The target is a nucleotidyltransferase domain-containing protein from Eubacteriales.

Target sequence: MEKIIEYIKQKYNPLSIILYGSYANGTNNLNSDFDALVISYDHEQFHDTSFVNDIQLDVFVYPASYFDGEFDCNNFIQIFDGKIIVDNEERGKTLQMKVLSYLQNRPQKQKQKWMQMSIGASRCLHE

Starting nanobody, numbered sequentially along the chain: QVQLVESGGGLVQTGDSLRLSCAASGRTFGTRVMGWFRQAPGKERELVAAIMLSDDDTYYADFAKGRFTISRDNAKNMLYLRMSSLKPEDTAVYYCAALTVRTGGGSPNVIFYWGQGTQVTVSS

In silico complex, binder last:
């Protein structure tokens, strides 16, 4: 894992690295992907599926500016219990809290939300 | 299924401190996050603080930073919220929550369990 984190640090200039999936909860095996969300100071959105240190990456990279505007929280629900490895400026914690707030309001508990109008922009677009 | 019972709410004055407690029981396996939410009259329920059960990492809403502390006692299955420097704006019903993952499927199927809430009223 340490070599993969160093690879990410060198390639993506991360503000935040949030692990999720089997590597975050310690249930990984030899066939497990390395799942992470990377918030970068300046790297364009990218999906890194490279093979690093004999491990398949499944790493999603976003520029920090992506999260300064409106975005779809549904694309990030996987980080709700994620493990934060790097977190400059609390950008990872901020995103994780938005996801937690989004999950409490998901349509399953409050009937159909597919017609829900845009709720104020204090959080995510699809709240 | 998880059962949550809050206690420790009440009427206090501006500047006071208060500690909320949440006793968790039942099937707690699969719980990944515990937290406190609050709802004032006429407002949406909002996240106050959360704690990740895997590593005890903590998260706070901006209004709570520096004033509130979330913690837990795993041996007693207790979650706490210590609130200090209370303001009238903190008046709300405070809810304990547990976020569990249902097994199966690729995407996480997250289920919220809620307590009944405890009223906190802060007078000027």
């Amino acid at each position: 894992m340490e070599k993969i984190i160093e690879y990410i640090k060198q390639k993506y200039n991360p503000l935040s690295i949030i692990l999720y999936g089997s590597y975050a909860n310690g249930t990984n095996n030899l066939n497990s992907d390395f799942d992470a969300l990377v918030i970068s100071y300046d790297h364009e959105q990218f999906h890194d599926t490279s093979f690093v240190n004999d491990i398949q990456l499944d790493v999603f990279v976003y520029p920090a500016s992506y999260f300064d505007g409106e975005f779809d929280c549904n694309n990030f629900i996987q980080i709700f219990d994620g493990k934060i490895i790097v977190d400059n400026e609390e950008r990872g914690k901020t995103l994780q809290m938005k996801v937690l707030s989004y999950l409490q309001n998901r349509p399953q508990k409050q009937k159909q939300k597919w017609m829900q109008m845009s709720i104020g922009a204090s959080r995510c677009l699809h709240e | 299924q998880v059962q949550l019972v809050e206690s420790g709410g009440g009427l206090v004055q501006t500047g006071d401190s208060l500690r909320l407690s949440c006793a968790a029981s039942g099937r707690t396996f699969g719980t990944r996050v515990m937290g406190w939410f609050r709802q004032a009259p006429g407002k949406e329920r909002e996240l106050v603080a959360a704690i990740m059960l895997s590593d005890d990492d903590t998260y706070y809403a901006d209004f709570a930073k520096g004033r509130f502390t979330i913690s837990r006692d795993n041996a007693k299955n207790m979650l706490y919220l210590r609130m200090s420097s209370l303001k009238p704006e903190d008046t709300a019903v405070y809810y304990c929550a547990a976020l569990t993952v249902r097994t199966g499927g690729g995407s996480p199927n997250v289920i919220f369990y809620w307590g009944q809430g405890t009223q906190v009223t802060v007078s000027s």

All structures and binding outcomes here are computed predictions, not measurements.

The first design gives the binder leucine in place of both Val33 and Met52, and asparagine in place of Asp55. Val33 rests against the target's Phe80, Asp81 and Leu100, Met52 meets its Asp81 and Gln96, and Asp55 grazes its Lys83. Predicted affinity decreases sharply. No reliable bound arrangement emerges, so the responsible change is unclear, though either leucine may fit poorly.

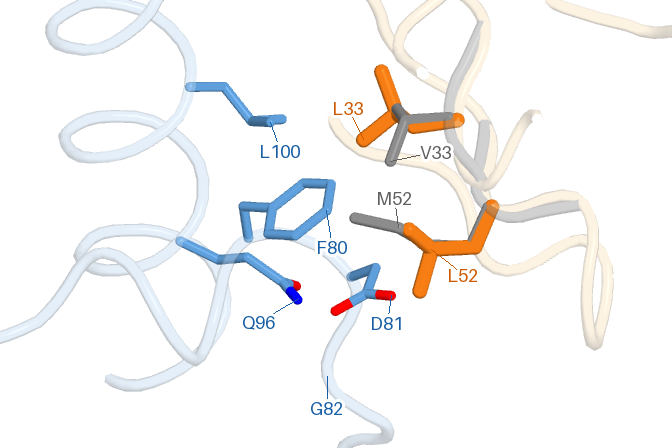
Leucine in place of Val33 and Met52, overlaid on the earlier pose near target Phe80, Asp81 and Gln96, with old side chains gray, new ones orange and target residues blue. In every panel, a dashed line is a polar contact in that particular model; some don't hold up in repeat predictions, and the text doesn't count them.

Returning to the starting nanobody, a CDR2 design puts threonine in place of Asp57, leucine in place of Thr58 and isoleucine in place of Tyr59. Asp57 forms a salt bridge with target Lys93, which Thr58's backbone also hydrogen-bonds. Tyr59 covers target Ile84, Lys93, Gln96 and Met97, hydrogen-bonding to Gln96. Predicted affinity is about unchanged, and the changes are dropped. Thr57 and Leu58 only brush Lys93, while Ile59 retains Gln96 and Met97, suggesting the lost polar contacts are dispensable or offset.

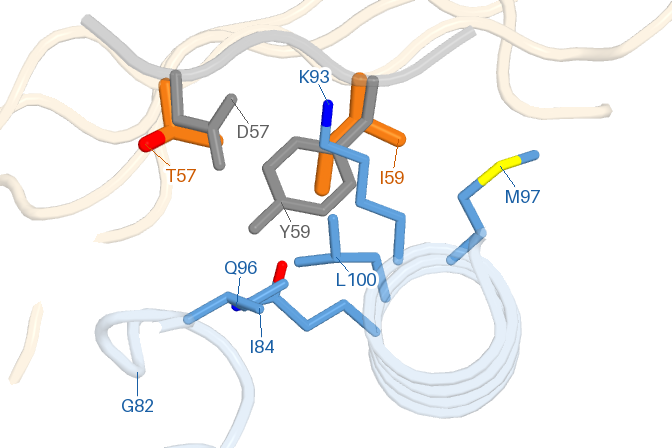
Isoleucine in place of Tyr59 and threonine in place of Asp57, near target Lys93, Gln96 and Met97.

Next comes glutamate in place of CDR2's Ala50, which lightly contacts target Leu100. The modelled interface deteriorates badly, leaving no dependable pose. A long, charged side chain probably fits poorly beside that nonpolar residue.

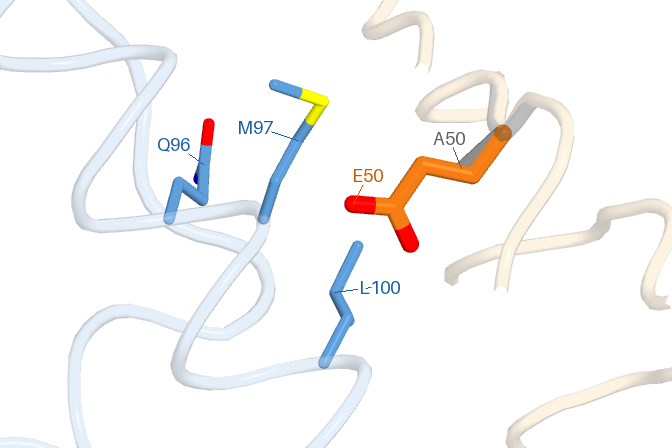
Glutamate in place of Ala50, overlaid on the earlier pose near target Gln96, Met97 and Leu100.

Glutamate in place of Asp55 lengthens the binder side chain that skims target Lys83. This is expected to hurt. Glu55 finds no lasting partner, and binder Asp57 loses its bridge to target Lys93. That is an incomplete explanation, since the Thr57 design tolerates the same loss.

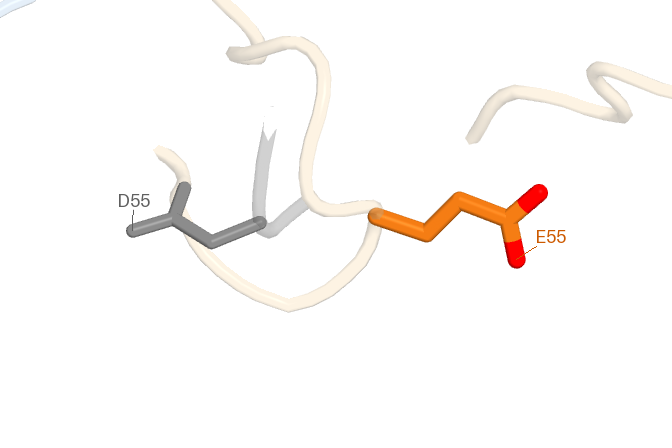
Glutamate in place of Asp55, with the old binder overlaid on the new pose and no target residue close enough to draw.

In CDR3, aspartate goes in place of Phe112, whose ring lies against target Leu103 and Gln104. The change is predicted to weaken binding greatly. The binder has no convincing placement, plausibly because a short, charged group cannot supply the nonpolar contact.

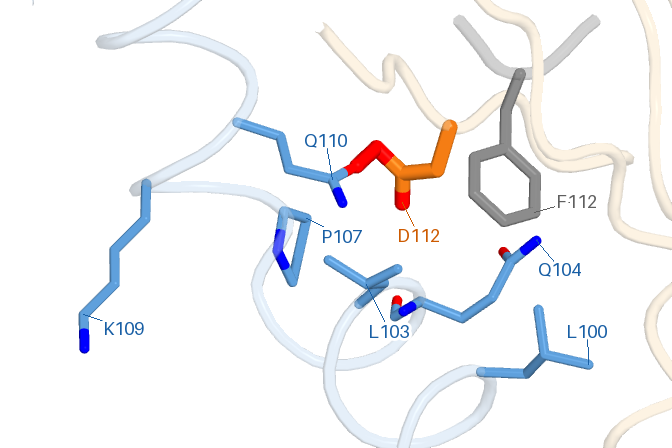
Aspartate in place of Phe112, near target Leu103, Gln104 and Lys109.

Glutamate in place of Phe112 offers the same target pair a longer acid. Predicted affinity decreases steeply, and the pose is again uncertain. Extra reach brings no rescue, which suggests that charge is unwelcome here.

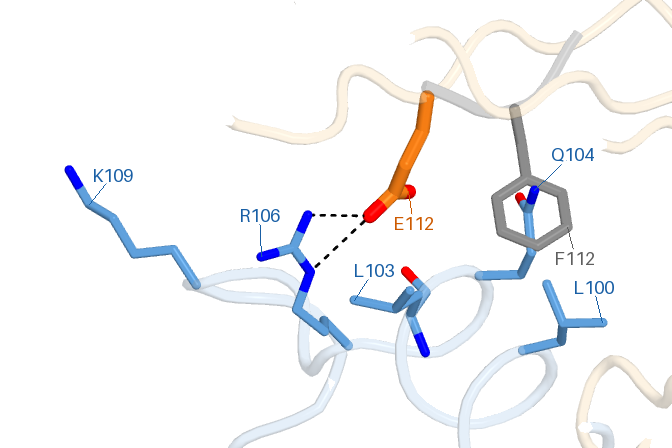
Glutamate in place of Phe112, near target Leu103, Gln104 and Arg106.

Another design combines isoleucine in place of Phe112 with threonine in place of Arg32, a CDR1 residue that contacts target Phe80 and forms a salt bridge with target Asp81. Predicted affinity increases greatly, and this becomes the current lead. Ile112 keeps the contacts with target Leu103 and Gln104, while Thr32 sits against Asp81 and hydrogen-bonds to it. Smaller side chains with suitable chemistry may seat more easily, but neither change is tested alone.

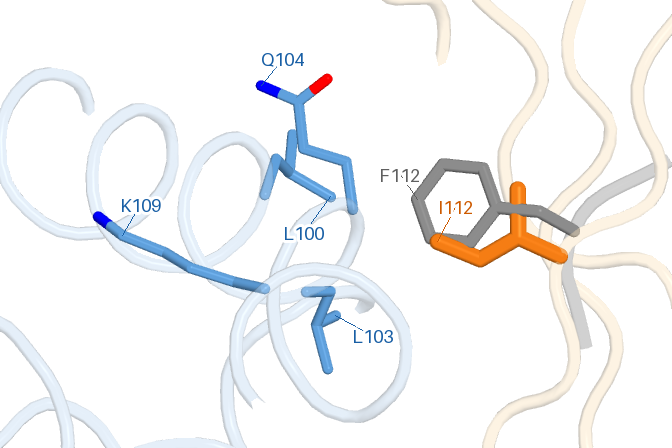
Isoleucine in place of Phe112, near target Leu100, Leu103 and Gln104.

Onto that lead go serine in place of Thr58, phenylalanine in place of Leu99 and isoleucine in place of Val110. Thr58's backbone bonds to target Lys93; in CDR3, Leu99 touches target Phe80, and Val110 touches target Phe80 and Leu103. The modelled interface improves, and all three changes carry forward. Phe99 spans target Phe80, Leu100 and Leu103, while Ser58 and Ile110 keep their predecessors' partners. Binder Pro108 loses contact with target Gln78 and Phe80. Broader hydrophobic coverage may explain the gain, though no change is isolated.

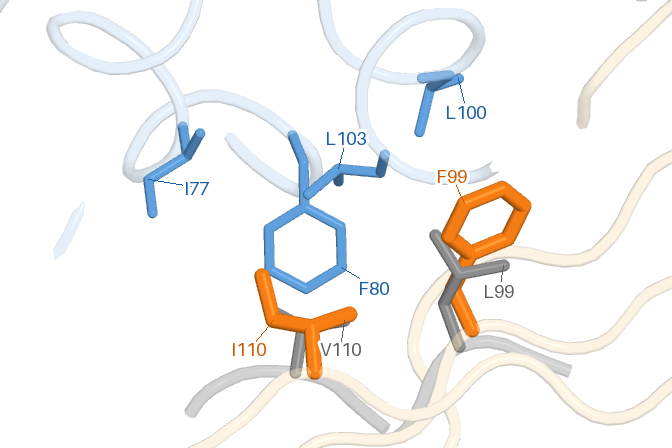
Phenylalanine in place of Leu99 and isoleucine in place of Val110, near target Ile77, Phe80, Leu100 and Leu103.

The following design has serine in place of Asp55, arginine in place of Ser58 and glycine in place of Ile110. Asp55 now has no stable partner, Ser58 bonds to target Lys93, and Ile110 leans on target Phe80 and Leu103. Together these are expected to hurt severely. No trustworthy pose remains. Removing a hydrophobic side chain at 110 is a plausible cause, although the bulky Arg58 could also be repelled by Lys93.

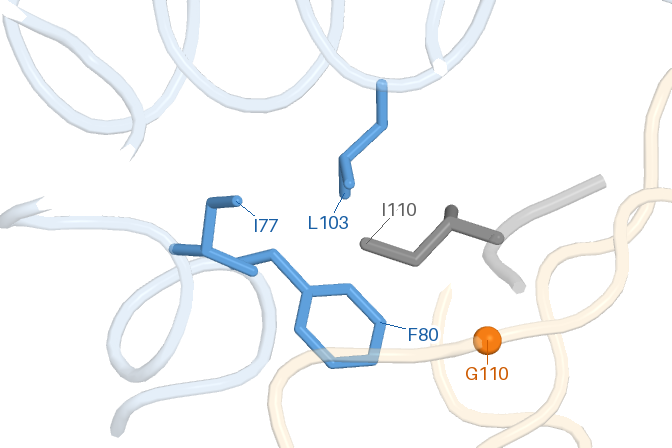
Glycine in place of Ile110, near target Ile77, Phe80 and Leu103.

Threonine in place of Ser58 comes next, with isoleucine in place of Phe99 and glutamate in place of Asn109. Ser58 holds target Lys93, Phe99 covers target Phe80, Leu100 and Leu103, and Asn109 is unengaged. Predicted affinity stays roughly level, so the current lead stands. Thr58 keeps the backbone bond and Ile99 loses Leu100, while Glu109 grazes target Lys109 and binder Leu47 picks up target Ser101. Small gains and losses may cancel.

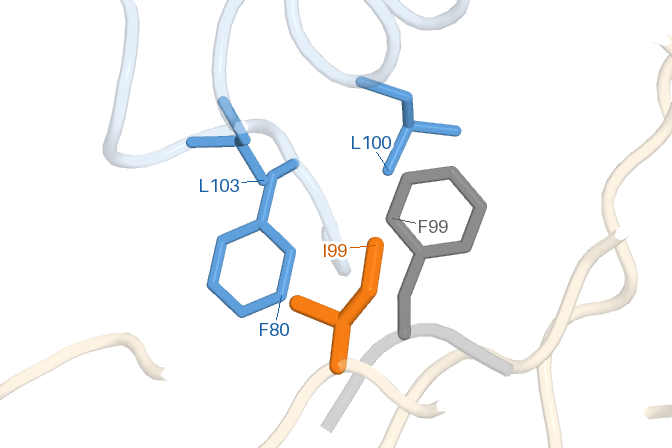
Isoleucine in place of Phe99, near target Phe80, Leu100 and Leu103.

Glycine in place of Thr32, which hydrogen-bonds to target Asp81, is paired with isoleucine in place of CDR3's Val101, which contacts target Phe80. The pair is predicted to weaken binding. Gly32 only skims Phe80 and Asp81, while Ile101 stays on Phe80. Binder Ile110 gains target Ile77, but binder Leu47 loses target Leu100 and Ser58 loses its backbone bond. A looser hold on Asp81 or extra bulk at 101 may shift the binder.

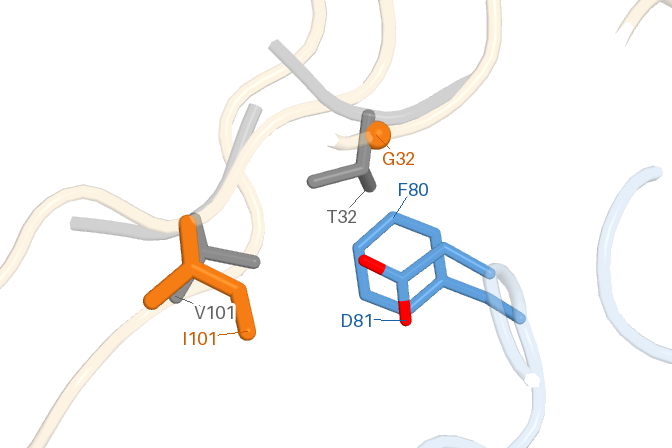
Glycine in place of Thr32 and isoleucine in place of Val101, near target Phe80 and Asp81.

Tyrosine in place of Met52 puts a ring where CDR2 meets target Asp81 and Gln96. The modelled interface deteriorates greatly. Tyr52 keeps both partners and hydrogen-bonds to the backbone of target Phe80, but binder Ser58 loses its bond to target Lys93, and binder Tyr59 leaves target Ile84. The rigid ring probably displaces the loop, outweighing the added bond.

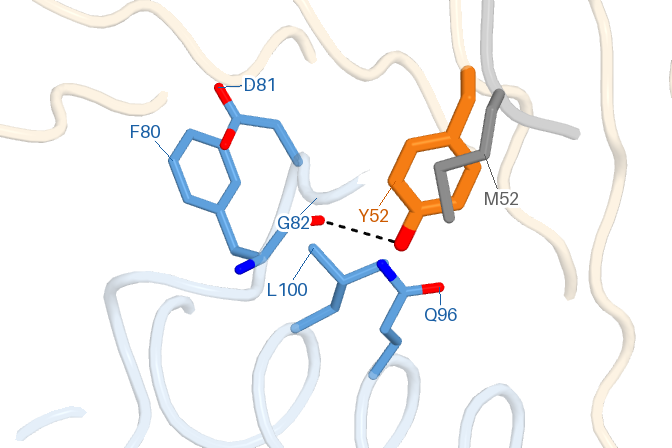
Tyrosine in place of Met52, near target Phe80, Asp81 and Gln96.

Glutamate in place of Ser107 alters a CDR3 position with no persistent target partner. Predicted affinity hardly moves, and the change is not kept. Glu107 is equally unengaged, which likely explains the indifference.

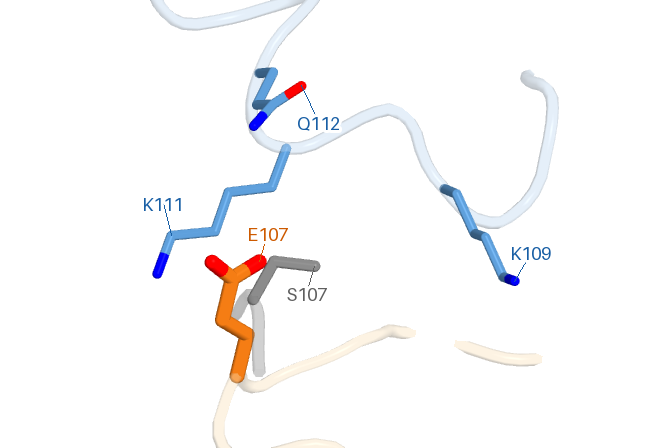
Glutamate in place of Ser107, with target Lys109, Lys111 and Gln112.

A further design puts arginine in place of Thr32, glycine in place of Asp56 and threonine in place of Asp57. Thr32 bonds to target Asp81, Asp56 has no regular partner, and Asp57 bridges to target Lys93. Binding is expected to be similar, so the current lead remains. Arg32 regains its Asp81 salt bridge and its contact with target Phe80, while Thr57 disengages and Ser58 loses its backbone bond. These effects may offset each other, and arginine at 32 appears tolerable in this setting.

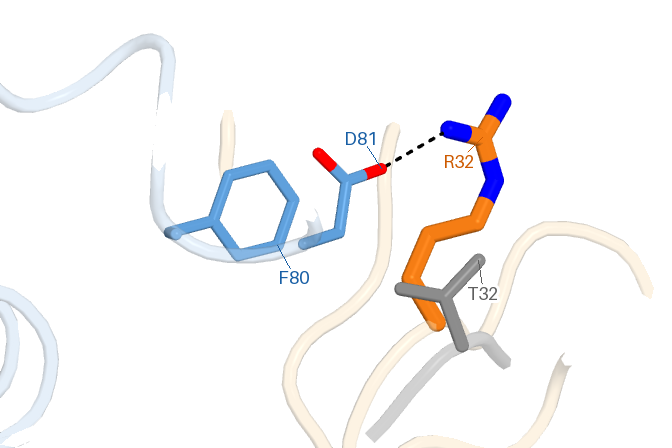
Arginine in place of Thr32, near target Phe80 and Asp81.

Asparagine in place of Tyr59 removes the binder ring that lies across target Ile84, Lys93, Gln96 and Met97 and hydrogen-bonds to Gln96. This is predicted to strengthen binding, and it is kept. Asn59 gives up Ile84 and Gln96, stays against Lys93 and Met97, and hydrogen-bonds to the backbone of Lys93. A compact amide holding the main chain may suit this site better than a broad ring.

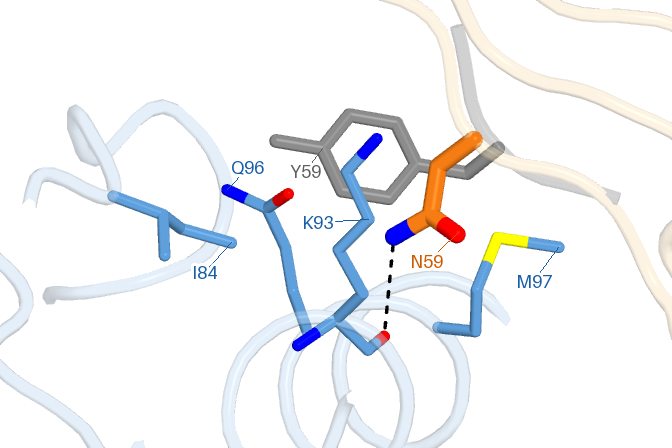
Asparagine in place of Tyr59, near target Ile84, Lys93, Gln96 and Met97.

This design is the best overall, carrying the new residues Thr32, Ser58, Asn59, Phe99, Ile110 and Ile112. Its interface is confidently modelled, and its predicted affinity is far above the starting nanobody's.

Final sequence: QVQLVESGGGLVQTGDSLRLSCAASGRTFGTTVMGWFRQAPGKERELVAAIMLSDDDSNYADFAKGRFTISRDNAKNMLYLRMSSLKPEDTAVYYCAAFTVRTGGGSPNIIIYWGQGTQVTVSS

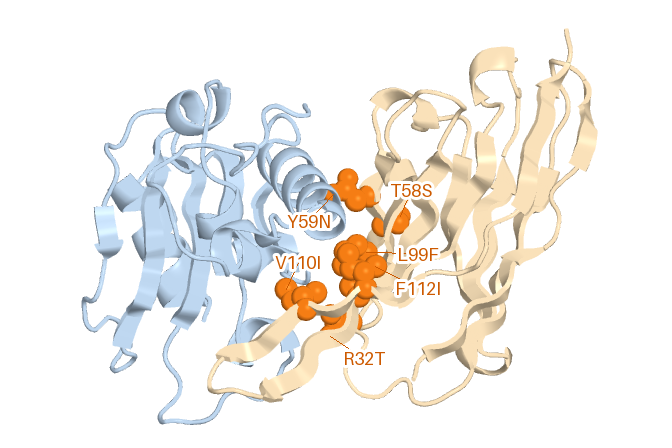
The whole final complex, with the target pale blue, the binder pale orange and side chains that differ from the start as orange spheres.

The predictions favor a binder that covers the target's Phe80, Leu100 and Leu103 with nonpolar side chains, here Val33, Phe99, Val101, Ile110 and Ile112. Position 99 need not be aromatic. Around that patch, they favor a polar partner for target Asp81 at binder position 32, flexible methionine at 52, and asparagine at 59 to reach the backbone of target Lys93. The Lys93 contacts from binder positions 57 and 58 appear more negotiable. The framework also contributes, though it is never varied: Phe37, Arg45 and Trp114 meet target Gln104, Leu47 lies on target Met97 and Leu100, and Lys65 pairs with target Glu90.

The predictions argue against acids at binder position 112, glutamate at 50 or 55, and tyrosine at 52. Glycine at 32 or 110 and leucine at 33 or 52 also warrant caution, although each appears only alongside other changes.